Target, the flagellar protein FliJ from Sphingomonadales: MSQIEQRGRIARVRRLQHGLAAATAAKASAHVQMLEGNDSRLGEMRRGMQANQGVTSGASLAGRGELAMRLEAARHSLTLTIQSARAASTLRERARLSARRDQESAEKLERSAARAARHQAETRRTARLRPRLRKSDGDAE

Starting binder, a nanobody numbered sequentially along its chain: QVQLVETGGGLVQPGGSLRLSCTASGFTVSTKDMTWYRQAPGKQRELVAVILPGADYTNYTDSVRGRFTISRDNTKNMVYLQMNSLKPEDTAVYYCNVGVSNSWGQGTQVTVSS

Predicted complex (target, then binder):
């Protein structure tokens, strides 16, 4: 297998790895945005409950107390989940950047191998033309 | 179905070390984001460390970075937290968890006191 073929295969693998890492990072980022939106929605619900506090009856007050407690528990659990999701999203973004760097390095080596192959082919072409000069010049083709 | 059992806590002096273990059942740790949380007396539970499946990417809360190391053993289906250079503010109940699960173990108490 030629050096060009080998470096081309490596570059294709690194490109696929970067594409997979980018998709995974995008999914992780979208997940964080969804969780943060849910938290904002729960915050709006809590503020709405506080604003209506003075218009309720005694029987309705007991039900509102239970709902407020469940809402607060839901927000607390969501806060822990957001912390985890953000930490994981940061790691996946680091993995994406690392895969992109590996892709760029592999593509640079591929381009360098292609340039060397063109230069070598031109040198061989020129060497075939040189034998029109006699061997006494130290060159024979 | 999902169960998480934390062990390895104890009483240590400042500067000491502990290694916490998390035994998982009902799922495979190698395919999941695994986390450690802690809850100090009178405080909310907070994230300590996370490890991604596969490539051993890890992240830590700032207060433990450089002192704690999260790791996993896929053959034993376990997750670890190596805690070095322990400080009194590390005193807490430590919990492991899987991704976004609401399934919590009992945790393991870590107490750092002179």
């Amino acid at each position: 297998m030629s050096q060009i073929e080998q470096r081309g295969r490596i570059a294709r693998v690194r490109r696929l790895q970067h594409g997979l890492a980018a998709a995974t990072a995008a999914k992780a980022s979208a997940h964080v945005q969804m969780l943060e939106g849910n938290d904002s929605r729960l915050g709006e619900m809590r503020r709405g409950m506080q604003a209506n506090q003075g218009v309720t009856s005694g029987a309705s007050l007991a039900g509102r107390g239970e709902l407020a407690m469940r809402l607060e528990a839901a927000r607390h659990s969501l806060t822990l989940t957001i912390q985890s999701a953000r930490a994981a999203s940061t790691l996946r973004e680091r993995a994406r950047l690392s895969a992109r760097r590996d892709q760029e390095s592999a593509e640079k080596l591929e381009r360098s191998a292609a340039r060397a192959a063109r230069h070598q082919a031109e040198t061989r072409r020129t060497a075939r033309l040189r034998p029109r000069l006699r061997k006494s010049d130290g060159d024979a083709e | 179905q999902v169960q998480l059992v934390e062990t390895g806590g104890g009483l240590v002096q400042p500067g000491g070390s502990l290694r916490l273990s998390c035994t998982a059942s009902g799922f495979t740790v190698s395919t999941k984001d695994m986390t450690w949380y802690r809850q100090a007396p009178g405080k909310q539970r907070e994230l300590v460390a996370v490890i991604l499946p596969g490539a051993d990417y890890t992240n830590y809360t700032d207060s433990v970075r450089g002192r704690f190391t999260i790791s996993r053993d896929n053959t034993k289906n376990m997750v670890y937290l190596q805690m070095n250079s322990l400080k009194p503010e590390d005193t807490a109940v430590y919990y492991c968890n899987v991704g976004v699960s609401n399934s919590w173990g009992q945790g393991t108490q870590v107490t750092v006191s002179s």

The site was a helical stretch of FliJ from H76 to A95. At one end, the nanobody's framework residues Y37, R45 and W104 gathered around the target's L80. At the other, its CDR2 loop covered L91, and D33 in CDR1 formed a salt bridge with the target's R92.

None of these binders was made or tested, so every structure and binding effect here is a prediction. Each trial modified the best design so far, called the parent.

## Trial 1: L52R, Y57K, G99A

In the binder's CDR2, L52 lay against the target's A88, L91 and R92, and Y57 against L91 and A95. G99 in CDR3 grazed S84. Together, these substitutions sharply lowered predicted affinity.

The variant had no reliable pose. Two positive charges on a largely nonpolar patch beside R92 were plausible culprits, though neither was tried alone.

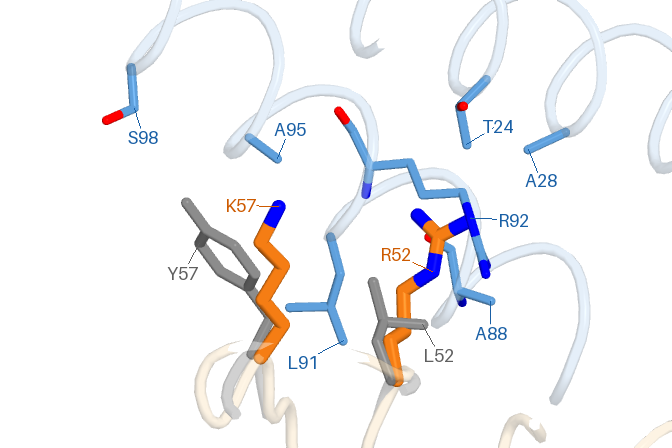
L52R and Y57K overlaid on the parent's pose near A88, L91 and R92, with old side chains gray, new ones orange and target residues blue. Only one of the repeated predictions is pictured each time, with dashes for its possible hydrogen bonds; some don't hold up in repeat predictions, and the text doesn't count them.

## Trial 2: N102W

The binder's N102, in CDR3, hydrogen-bonded to the target's S77. With N102W included, the binder was predicted to track the parent closely, and the parent stayed.

Tryptophan only brushed S77, which suggested that the hydrogen bond was dispensable.

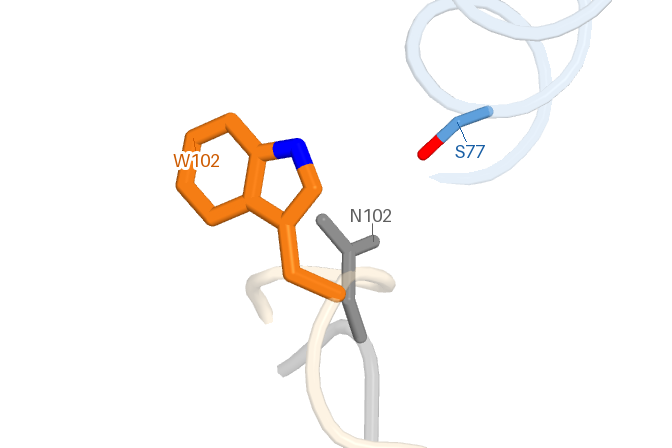
N102W beside the target's S77.

## Trial 3: D33P, T58F, N102H

D33 paired with the target's R92, T58 in CDR2 skimmed L91 and R94, and N102 bonded to S77. The modelled interaction suffered badly.

No convincing pose emerged. Proline cannot form the salt bridge and constrains the backbone, making D33P a suspect among the three.

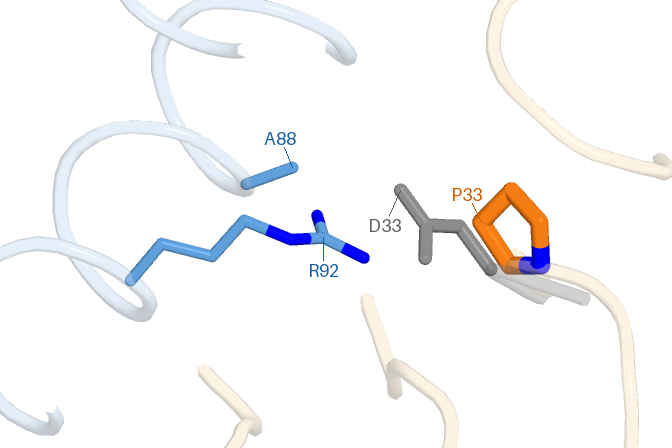
D33P overlaid on the parent's pose near the target's A88 and R92.

## Trial 4: G99V

G99, which has no side chain, made only glancing contact with the target's S84. With valine there, predicted binding went down.

V99 packed against S84 and A88, while the binder's Y37 gained a hydrogen bond to S84 and its V50 reached L91. These additions did not explain the loss. Valine may have strained a loop that needed glycine's flexibility.

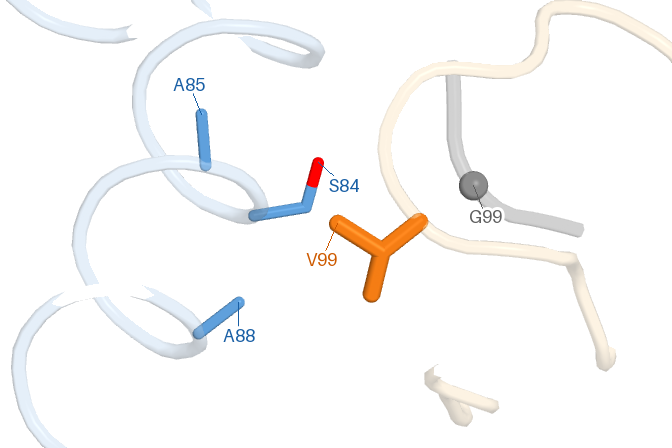
G99V with the target's S84, A85 and A88.

## Trial 5: T31S, S101T

Neither T31 in CDR1 nor S101 in CDR3 touched the target consistently. The two substitutions raised predicted affinity, and the variant became the parent.

S31 stayed out of contact, but T101 hydrogen-bonded to the target's S77 and T81 and packed against L80 and T81. The binder's Y37 also bonded to S84. Threonine's hydroxyl and methyl groups seemed suited to this mixed surface, although its contribution was not isolated.

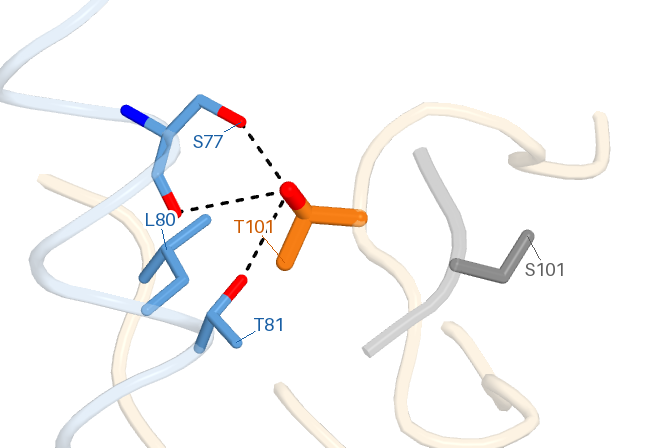
S101T near the target's S77, L80 and T81, with the old binder overlaid on the new pose.

## Trial 6: G99L

G99 now sat at the edge of contact with the target's T81 and S84. Carrying G99L, the binder was expected to fall far short of the parent.

It could not be placed on the target with confidence. As with valine, the added bulk or lost flexibility probably disturbed CDR3.

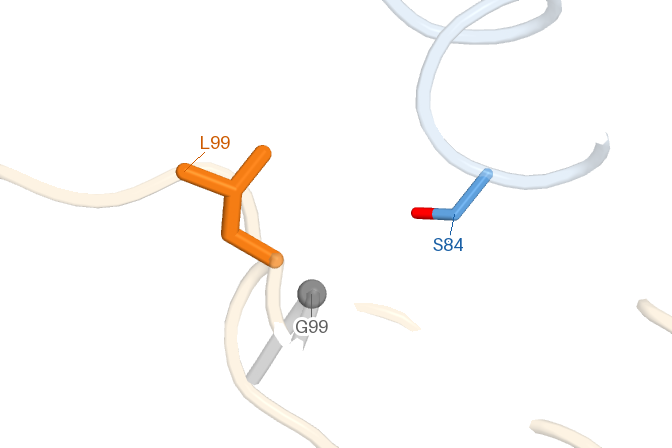
G99L near the target's S84.

## Trial 7: N59S

The binder's N59, in CDR2, rested on the target's L91. The computed interaction benefited from N59S, which was carried forward.

Serine rested on L91 too, so the contacts offered no clear explanation. A smaller polar group may simply have fitted better beside leucine.

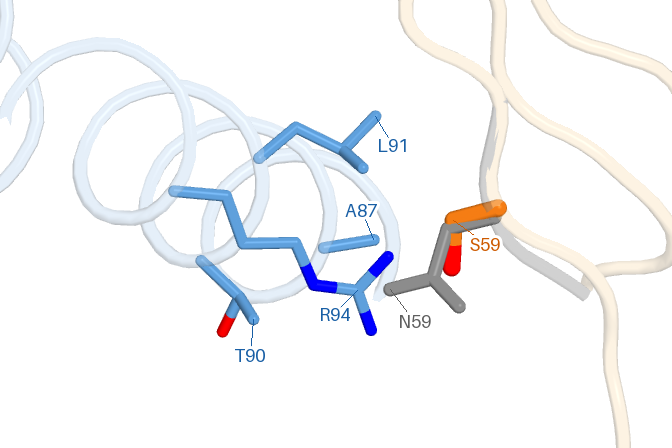
N59S with the target's A87, T90, L91 and R94.

## Trial 8: A55S, S59N, V100F

A55 in CDR2 had no lasting contact, S59 lay on the target's L91, and V100 in CDR3 lay on T81. With all three replaced, predicted binding dropped steeply.

The pose became uncertain. S59N undid the previous gain, and phenylalanine may have been too large beside T81.

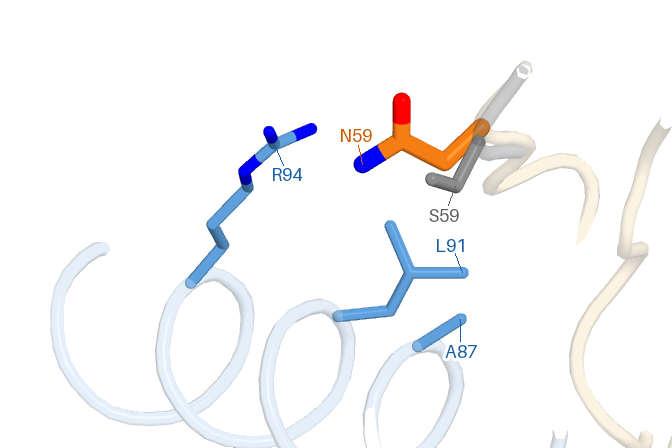
S59N overlaid on the parent's pose near the target's A87, L91 and R94.

## Trial 9: L52F, Y57H, G99S

L52 and Y57 together covered the target's A88, L91, R92, R94 and A95, while G99 grazed S84. This combination greatly lowered predicted affinity.

No dependable pose was found. Reshaping both CDR2 side chains may have spoiled the fit around L91, but serine at 99 could also have contributed.

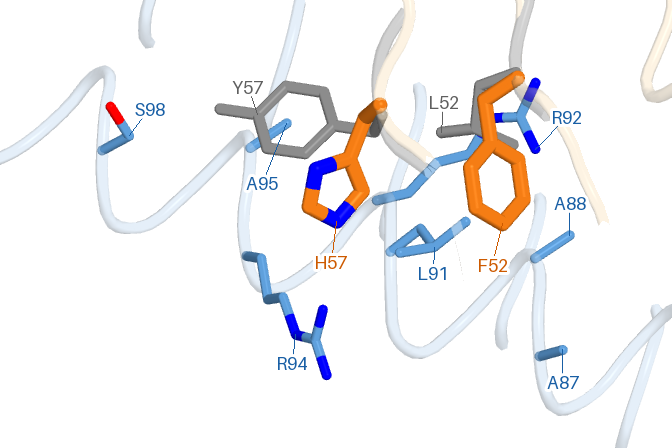
L52F and Y57H overlaid on the parent's pose around the target's A88, L91, R92 and A95.

## Trial 10: T58N, S59N, V100L

T58 lightly touched the target's L91 and R94, S59 packed on L91, and V100 on T81. With these substitutions, the binder was predicted to underperform the parent by a wide margin.

Both asparagines kept their predecessors' contacts, but L100 lost hold of T81, and the binder's Y37 lost its bond to S84. Those losses probably added to the cost of reversing N59S.

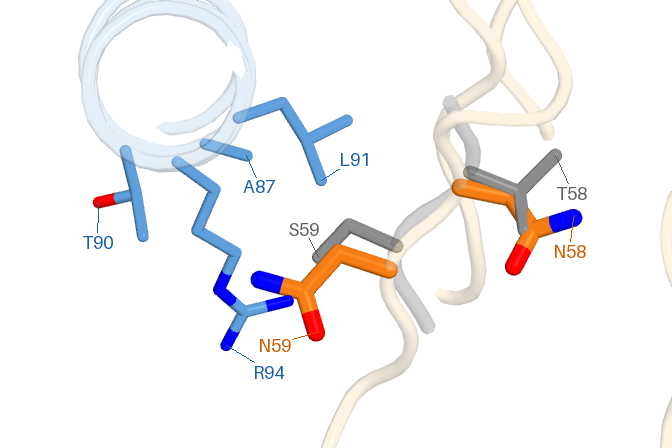
S59N and T58N near the target's A87, T90, L91 and R94.

## Trial 11: D33P, L52A, P53G

All three binder residues met the target's R92: D33 through its salt bridge, L52 while also covering A88 and L91, and P53 in CDR2 only faintly. The predicted interaction suffered severely.

The variant lacked a trustworthy pose. Removing a charge, a nonpolar cover and a rigid proline at once probably left too little to hold this end.

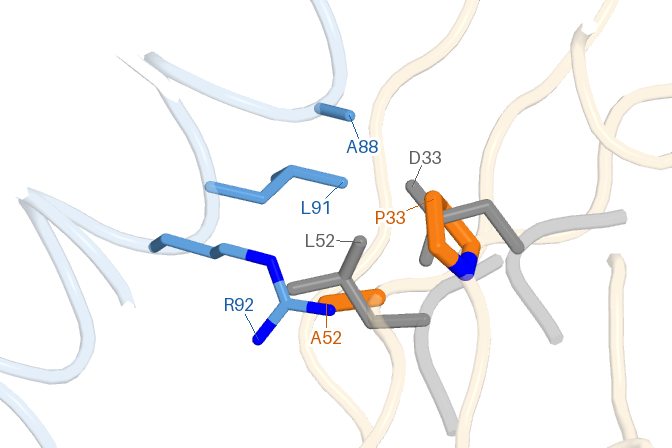
L52A and D33P near the target's A88, L91 and R92.

## Trial 12: A55G, D56S, N102Y

In this parent, A55 and D56 in CDR2 and N102 in CDR3 all lacked stable target contacts. With the substitutions made, predicted binding went up, and all three were kept.

The new residues made no stable contacts either, and the binder's L47 lost a backbone hydrogen bond to the target's Q83. The contacts left the gain unexplained, though a change in loop shape was possible.

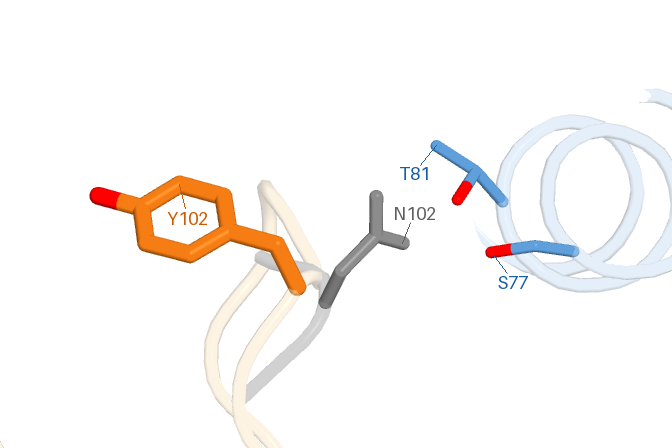
N102Y with the target's S77 and T81.

## Trial 13: D33Q, G99L

D33 still paired with the target's R92, and G99 just reached T81. Replacing both cut predicted affinity heavily.

Q33 hydrogen-bonded to S84 instead, L99 brushed S84, and the binder's Y37 lost its bond to that serine. Neutral hydrogen bonds apparently could not offset both the missing salt bridge and the leucine at 99.

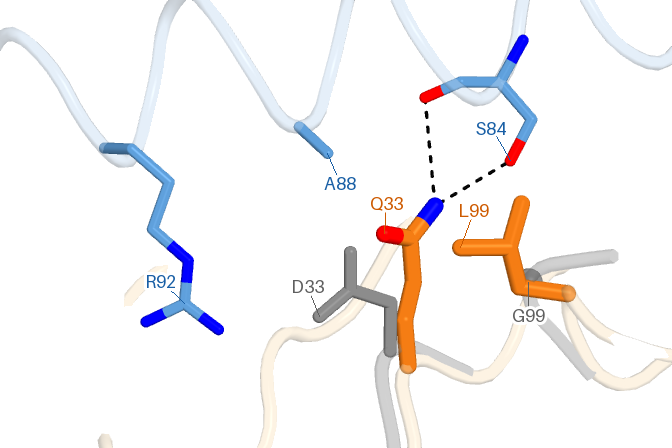
D33Q and G99L near the target's S84, A88 and R92.

## Trial 14: D33N

This substitution kept the shape of D33, the partner of the target's R92, but removed its charge. With D33N included, the binder was expected to underperform the parent.

N33 only grazed A88 and R92. This was the cleanest evidence that the negative charge itself mattered.

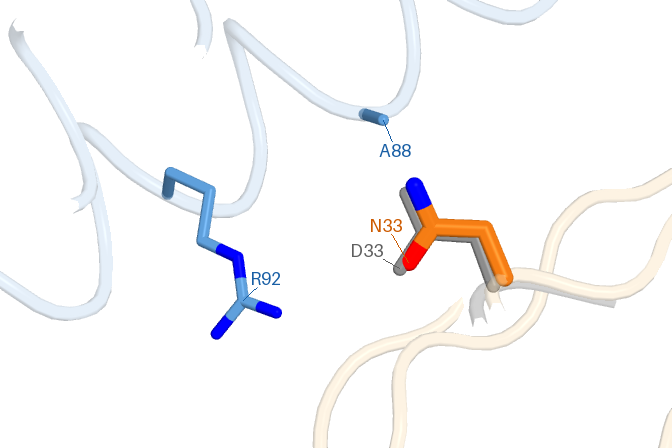
D33N with the target's A88 and R92.

## Trial 15: D33M, Y57L, T101S

D33 held the target's R92, and Y57 spanned L91, R94 and A95. T101 no longer had a consistent contact in this parent. The modelled interaction suffered greatly.

M33 packed on S84 with no salt bridge, L57 merely skimmed L91, R92 and A95, and S101 stayed out of contact. Losing both the charge and the broad aromatic ring was the likely cause.

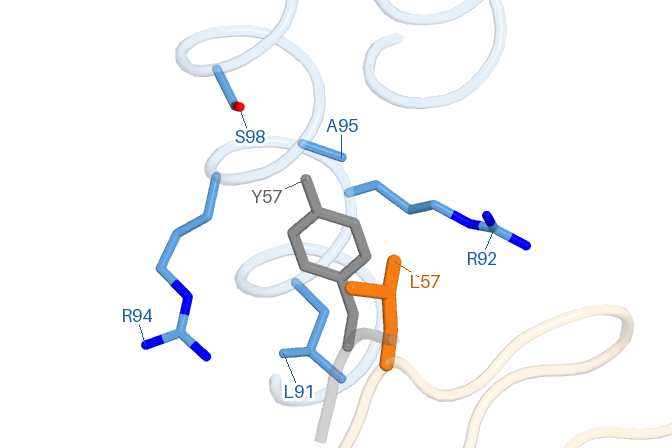
Y57L among the target's L91, R92, R94 and A95.

## Trial 16: L52F

L52 nestled against the target's A88, L91 and R92. With phenylalanine in its place, predicted binding went far down.

No credible pose remained. Both residues are hydrophobic, so the ring's size and shape were probably at fault. This substitution could also have accounted for much of the loss in trial 9.

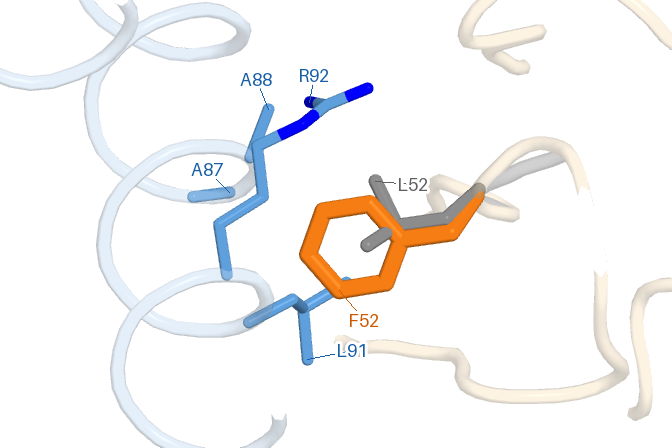
L52F overlaid on the parent's pose near the target's A87, A88, L91 and R92.

## What this target wants

The best design came from trial 12 and carried T31S, A55G, D56S, N59S, S101T and N102Y. It had a confidently modelled interface and was predicted to bind far better than the start.

Its sequence: QVQLVETGGGLVQPGGSLRLSCTASGFTVSSKDMTWYRQAPGKQRELVAVILPGGSYTSYTDSVRGRFTISRDNTKNMVYLQMNSLKPEDTAVYYCNVGVTYSWGQGTQVTVSS

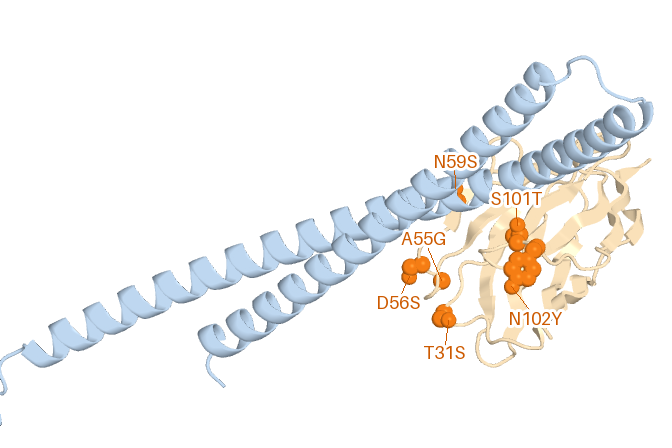
The final complex, with the target pale blue, the binder pale orange and side chains that differ from the start as orange spheres.

The predictions favored a negative charge at binder position 33, facing the target's R92. Around the target's L91, they favored leucine at 52, a small serine at 59 and tyrosine at 57, although 57 was only changed in combinations. They also favored glycine at 99 and, less certainly, valine at 100.

The binder's framework carried the rest of the interface and was never varied. Y37, R45 and W104 packed on the target's L80, Q44 on H76, and L47 on Q83 and S84, with Y37 also hydrogen-bonding to L80 and S84. Next door in CDR2, V50 covered A87.

The computed results argued against neutralizing D33, putting phenylalanine at 52 or adding bulk at 99. Position 102 was more forgiving, and two of the three gains came from groups of substitutions at positions with no steady contact beforehand. Overall, the predictions favored preserving the salt bridge and the close fit around L91 while adjusting the loops at their edges.